How can a small helical protein grip a surface where greasy side chains lie among charged ones? It has to cover the nonpolar patches while giving nearby charges acceptable partners. The surface here is a helical face of Csm2, a type III-A CRISPR-associated protein from Thermodesulfobacteriota.

Target: MSACEFEKEIDAIIVQGDPKTLVRVAEQIAGRMTPKRRDGRVDEGSSVTTSQIRNIYGTSKTIQMKLKKDNIAEMFGRLVLLKPKMAYADGRVNKGSSQDRAKVPGFKTLVECLSHAIDLADGREERMKRFFDFFEAILAYHKAEGGK

Starting 64-residue binder: MAKKLTYEEFEEKAEEVLEAAKNGDEATASSLYIALFRLYIEQRSDELAELISNLDDRYIFGDD

Co-folded model of the target and the binder:
């Protein structure tokens, strides 16, 4: 089973450190997070909002800012714990649909891609830094594409 | 060798993003932000990462 959309590309981003793939895939994920209506405008009712991202991002940023050579294992442990936190957030964001269709499917895409990236970081400082950059790039394009 | 921006030049460009956003020019703000972020990825350092984090708080999350 595939862990997420863009699984192979995320391998190149995190394991191999490919910055061009990082930028390209971040833009694609942001596109999933900002679906468009028939008139081309952002469909805000089904789009990921910045408030939905804030707690996950804040946790990630705290880990990033505390990361040092002598605490890598501890910080990776905190990063791994972000995975169930993200899954819980996805459950809340997409709960209550009367159909099986997710209300905000781009949030599920985001959570699955970030979760896979965390697995690939595998307690390695350089890979954890690539994870932080990947998350930052997704936010950058989410904002640029009209995400609120 | 590719030209690099100094930390101070990154600060200046970050303020340009915020000024455009303050003026309601979201097309300019987002374009400048993406351009700055791409430069950040090429030059990455812990110092620039902190600068970008502060910009995200102020621009993306509106914390000021």
């Amino acid at each position: 089973m595939s862990a997420c959309e863009f699984e192979k590309e995320i391998d190149a981003i995190i394991v191999q450190g490919d910055p061009k793939t990082l930028v390209r895939v971040a833009e694609q994920i942001a596109g999933r997070m900002t679906p468009k209506r028939r008139d081309g405008r952002v469909d805000e009712g089904s789009s990921v909002t910045t408030s939905q991202i804030r707690n996950i991002y804040g946790t990630s940023k705290t880990i990033q800012m505390k990361l040092k050579k002598d605490n890598i294992a501890e910080m990776f442990g905190r990063l791994v714990l972000l995975k169930p936190k993200m899954a819980y957030a996805d459950g809340r964001v997409n709960k209550g649909s009367s159909q099986d269709r997710a209300k905000v499917p781009g949030f599920k895409t985001l959570v699955e891609c970030l979760s896979h990236a965390i697995d690939l970081a595998d307690g390695r400082e350089e890979r954890m830094k690539r994870f932080f950059d990947f998350f930052e790039a997704i936010l950058a394009y989410h904002k640029a594409e009209g995400g609120k | 060798m590719a030209k690099k921006l100094t930390y101070e030049e990154f600060e200046e460009k970050a303020e340009e993003v915020l000024e455009a956003a303050k003026n309601g020019d979201e097309a300019t703000a987002s374009s400048l932000y993406i351009a700055l972020f791409r430069l950040y990825i090429e030059q990455r350092s812990d110092e620039l990462a902190e600068l970008i984090s502060n910009l995200d708080d102020r621009y993306i999350f509106g914390d000021d």

All structures and binding effects below are computed predictions, not measurements. Every mutation is in the binder, and each mutant is compared with the template, the best design so far.

## Mutant 1

In helix 2, I34 rests against target A140, Y141 and A144, and Y40 hydrogen-bonds to target D133. Does I34->L + Y40->V leave predicted affinity intact?

Result: No, predicted affinity drops, and the mutant cannot be placed reliably on the target. Valine lacks tyrosine's hydroxyl and leucine branches differently from isoleucine, so either could be responsible.

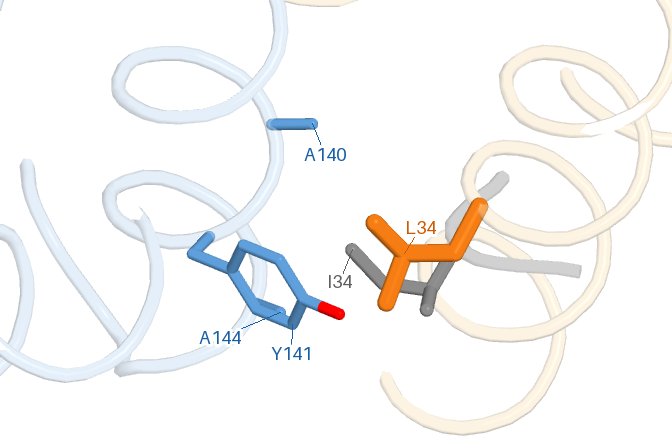
I34->L beside target A140, Y141 and A144, with the old side chain gray, the new one orange and target residues blue. Only one of the repeated predictions is pictured each time, with dashes for its possible hydrogen bonds; the text counts only contacts that most of the models share.

## Mutant 2

Also in helix 2, S30 touches target A144 and R38 hydrogen-bonds to target Y141. Would S30->L + R38->I help or hurt the modelled interaction?

Result: Hurt. L30 adds contact with target K143 and I38 meets target V23, but hydrogen bonds to target Y141 and Y57 disappear. The added nonpolar contact may not repay those losses.

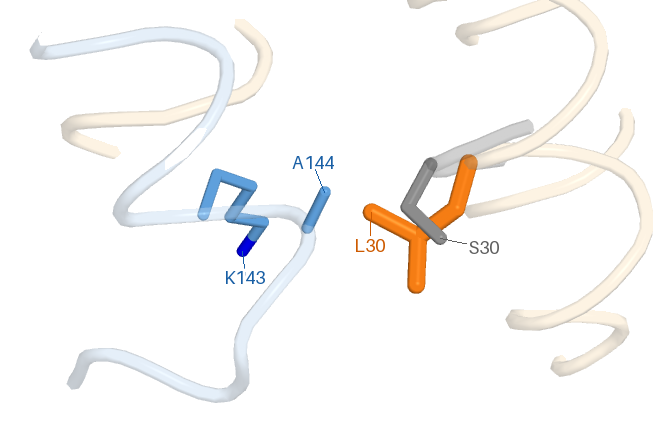
S30->L near target K143 and A144.

## Mutant 3

Would R38->K alone, replacing the hydrogen-bond partner of target Y141, hurt how the binder is predicted to stick?

Result: No, it should actually help, and this becomes the template. K38 trades that bond for contact with target V23. Lysine's slimmer chain may fit better while keeping the positive charge.

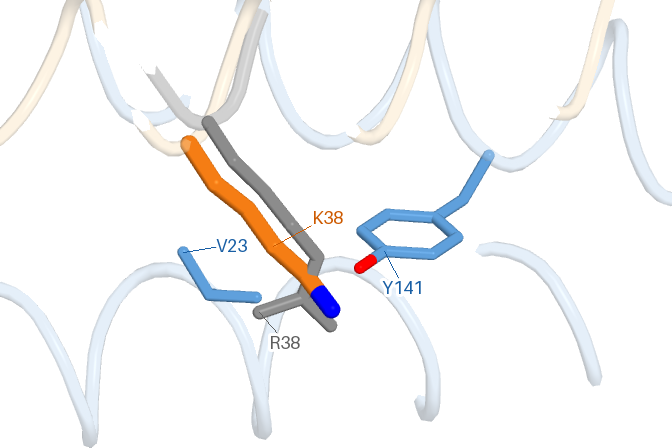
R38->K near target V23 and Y141.

## Mutant 4

S53, in helix 3, hydrogen-bonds to target K61. Does S53->D leave predicted affinity intact?

Result: No, it falls sharply, and no trustworthy bound structure emerges. Aspartate looks a natural partner for lysine, but it may be too large here, or repelled by nearby target E136.

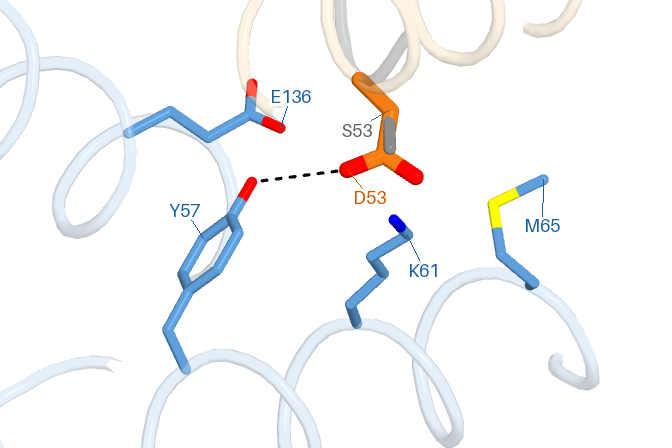
S53->D among target Y57, K61, M65 and E136.

## Mutant 5

I34 sits against target A140, Y141 and A144, while loop residue R44 lies near target K129 and forms a salt bridge with target D133. Would I34->Y + R44->Y help or hurt?

Result: Hurt badly, by prediction, leaving the binding position uncertain. A ring may crowd position 34, and Y44 cannot form a salt bridge; the two effects are not separated.

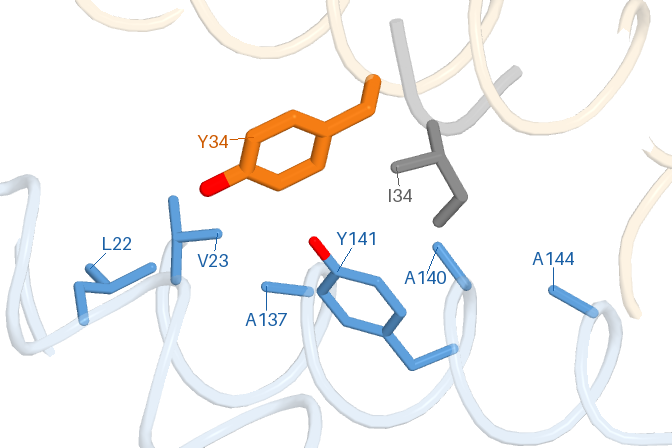
I34->Y among target L22, V23, A137, A140, Y141 and A144.

## Mutant 6

F37, in helix 2, covers target E136 and A137; L48, in helix 3, has no lasting target contact. Would F37->L + L48->Y hurt how the binder sticks?

Result: No, it is predicted to help, and both mutations join the template. L37 keeps the same partners, and Y48 makes no consistent contact. Binder Y33 gains a hydrogen bond to target E136, and binder Y40 switches from target D133 to Q64. The smaller leucine may let the helices resettle, though Y48 could contribute indirectly.

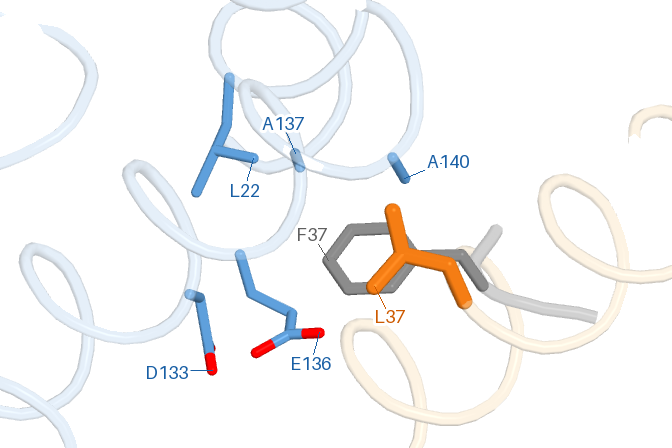
F37->L near target L22, D133, E136, A137 and A140.

## Mutant 7

D56, in helix 3, hydrogen-bonds to target Y57, touches target L139 and lies close to target E136. Does D56->T leave predicted affinity intact?

Result: It actually raises it, giving a new template. T56 leans on Y57 and hydrogen-bonds to E136, probably turning repulsion between two acids into attraction. Binder Y40 returns to target D133, and binder Y33 releases E136.

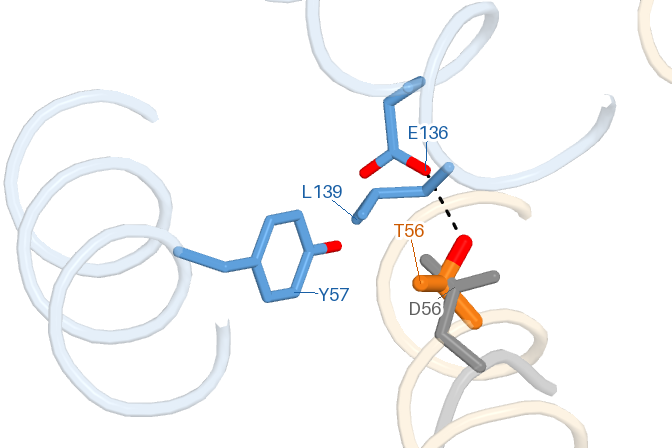
D56->T with target Y57, E136 and L139.

## Mutant 8

S30 touches target A144, and A49, in helix 3, only grazes target Q64 and M65. Would S30->K + A49->L help or hurt the modelled interaction?

Result: Help, so both are carried forward. K30 stays against A144, while L49 settles onto M65, although binder D46 loses its salt bridge to target K129. Leucine against methionine is a plausible hydrophobic gain, but the credit cannot be divided.

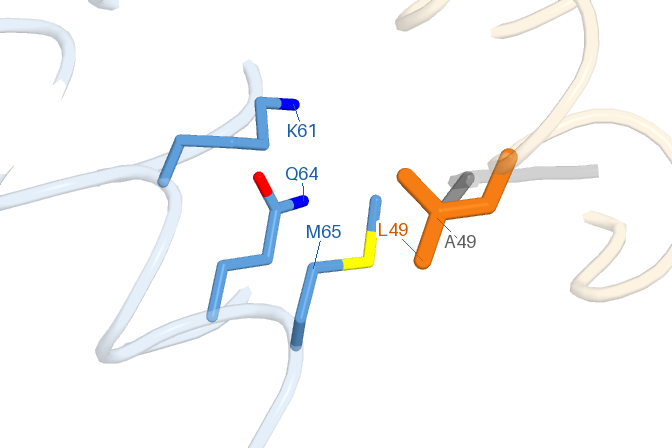
A49->L near target K61, Q64 and M65.

## Mutant 9

I60, in helix 3, contacts target T50, L139 and K143. Would I60->E hurt how the binder sticks?

Result: No, the prediction shows no real effect, and the template stays. E60 loses T50, keeps the other two and hydrogen-bonds to target H142, perhaps an even trade.

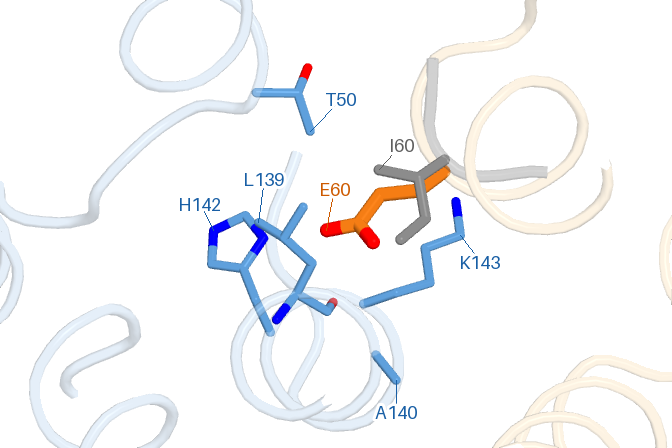
I60->E among target T50, L139, A140, H142 and K143.

## Mutant 10

K38 lies against target V23. Does K38->E leave predicted affinity intact?

Result: No, it drops, even though E38 keeps V23 and hydrogen-bonds to target Y141. The contacts do not explain this; the position may prefer positive charge.

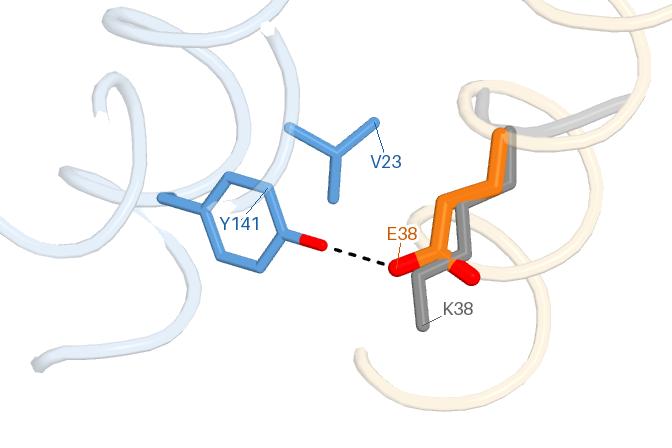
K38->E near target V23 and Y141.

## Mutant 11

Would I60->R, changing the side chain that meets target T50, L139 and K143, help or hurt the modelled interaction?

Result: Neither, really, so I60 remains. R60 hydrogen-bonds to target T50, H142 and the L139 backbone. Since either charge is tolerated, the tip is probably partly in water, where new hydrogen bonds earn little.

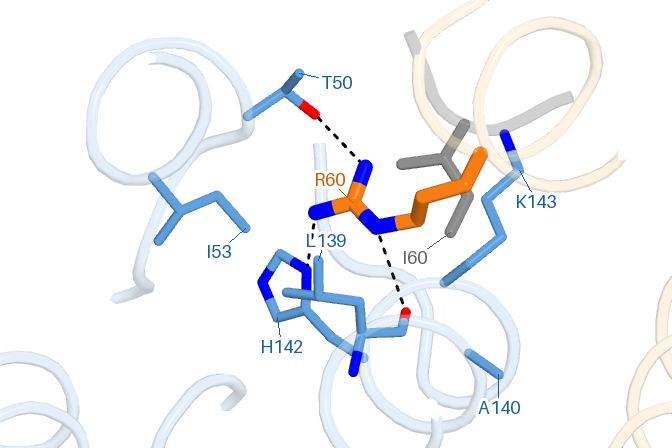
I60->R among target T50, I53, L139, A140, H142 and K143.

## Mutant 12

F61, in helix 3, nestles among target T50, R54, Y57 and L139, while loop residue D63 brushes target R54. Would F61->L + D63->E hurt how the binder sticks?

Result: Yes, it is predicted to hurt greatly. L61 retains only Y57 and a backbone hydrogen bond to R54, and E63 finds no stable partner. The distant salt bridge from binder R44 to target D133 also breaks. Losing the ring is the likelier cause, though it is not tested alone.

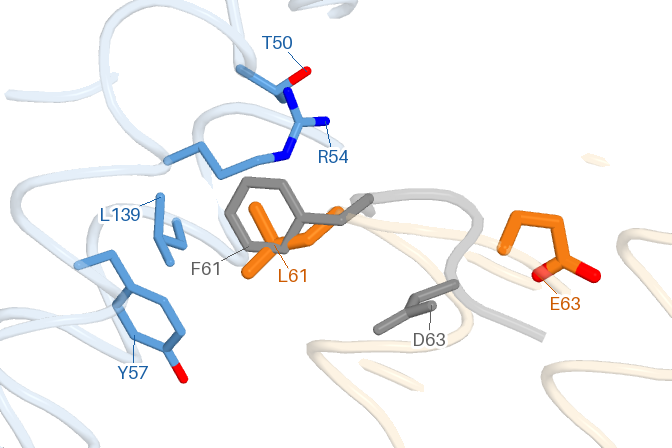
F61->L + D63->E near target T50, R54, Y57 and L139.

## Mutant 13

Does I60->V, shortening the side chain against target T50, L139 and K143, leave predicted affinity intact?

Result: It actually increases it, and V60 enters the template. All three contacts persist, so they do not explain the gain. Valine may simply fit with less strain.

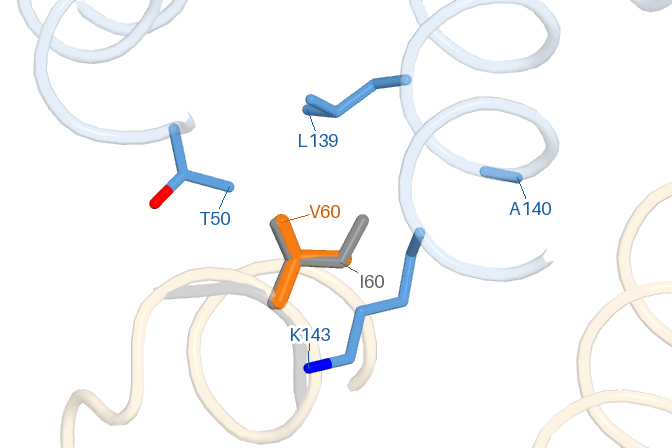
I60->V near target T50, L139, A140 and K143.

## Mutant 14

E15, in helix 1, has no regular target partner, and I52, in helix 3, just skims target E136. Would E15->D + I52->F help or hurt?

Result: Neither, by prediction, and the template is unchanged. D15 stays out of the interface. F52 presses against E136, but binder Y40 loses target D133 and binder T56 loses target L139, possibly cancelling any gain.

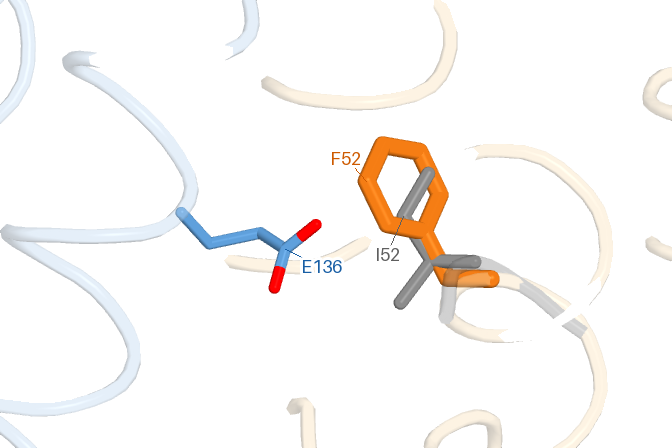
I52->F beside target E136.

## Mutant 15

A2, in the N-terminal loop, makes no sustained target contact. Would A2->S hurt how the binder sticks?

Result: No real effect is predicted, and A2 stays. S2 is also clear of the target, which probably explains the indifference.

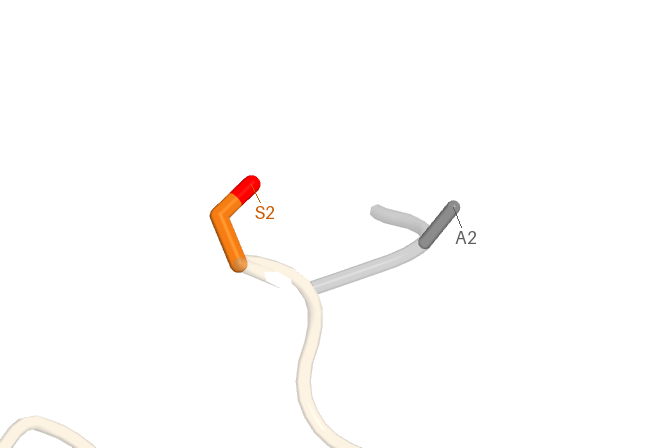
A2->S, with the old binder overlaid on the new pose and no target residue close enough to draw.

## Mutant 16

Y7, in helix 1, has no persistent target contact. Does Y7->P leave predicted affinity intact?

Result: Yes, it is about the same, and the template keeps Y7. P7 also lies outside the interface. Proline often breaks helices, but may be tolerated so near the start of one.

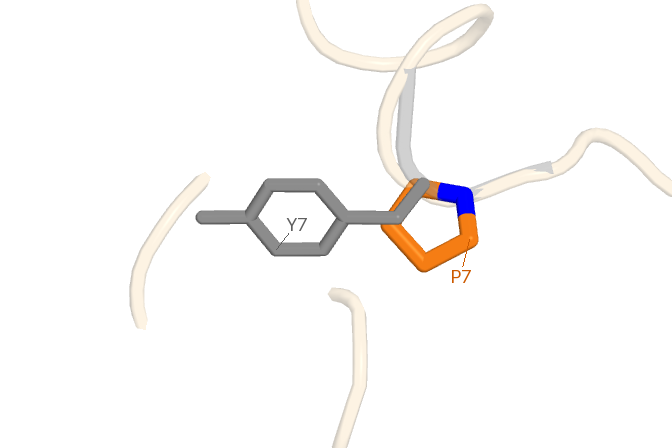
Y7->P, with no target residue close enough to draw.

## What this target wants

The best design is mutant 13, carrying S30->K + F37->L + R38->K + L48->Y + A49->L + D56->T + I60->V. Its interface is modelled with confidence, and it is predicted to bind far better than the starting binder.

Final binder: MAKKLTYEEFEEKAEEVLEAAKNGDEATAKSLYIALLKLYIEQRSDEYLELISNLTDRYVFGDD

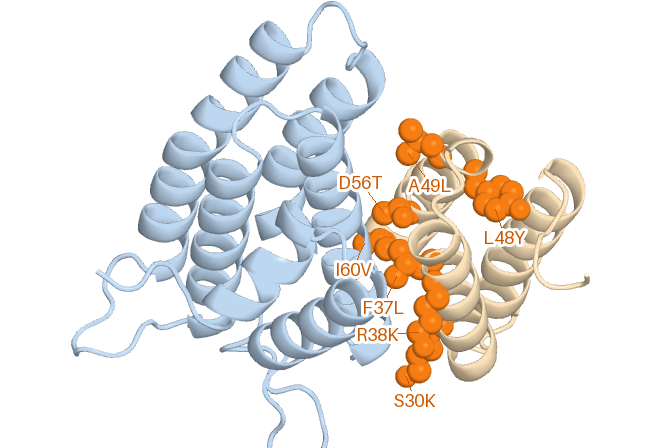
The final complex, with the target pale blue, the binder pale orange and side chains that differ from the start as orange spheres.

The predictions favor a largely nonpolar contact surface on binder helices 2 and 3. I34 and L37 cover the target stretch from E136 to A144, I41 meets target P19 and L22, and L49 meets target M65. Aromatic F61 and small, branched V60 share target T50 and L139. The evidence for positions 34, 37, 49 and 61 comes from paired mutations, and position 41 is untested.

Around this surface, they favor small, neutral hydroxyl side chains at binder 53 and 56, facing target K61 and E136, and lysine at binder 38, against target V23. The best model also pairs binder Y40 and R44 with target D133, binder D46 with target K129, and binder D63 with target R54.

The predictions argue against acids at binder 38, 53 and 56 and, less certainly, against replacing I34 or removing the F61 ring. Extra hydrogen bonds at binder 60 and the mutations tried near the N-terminus bring no computed gain.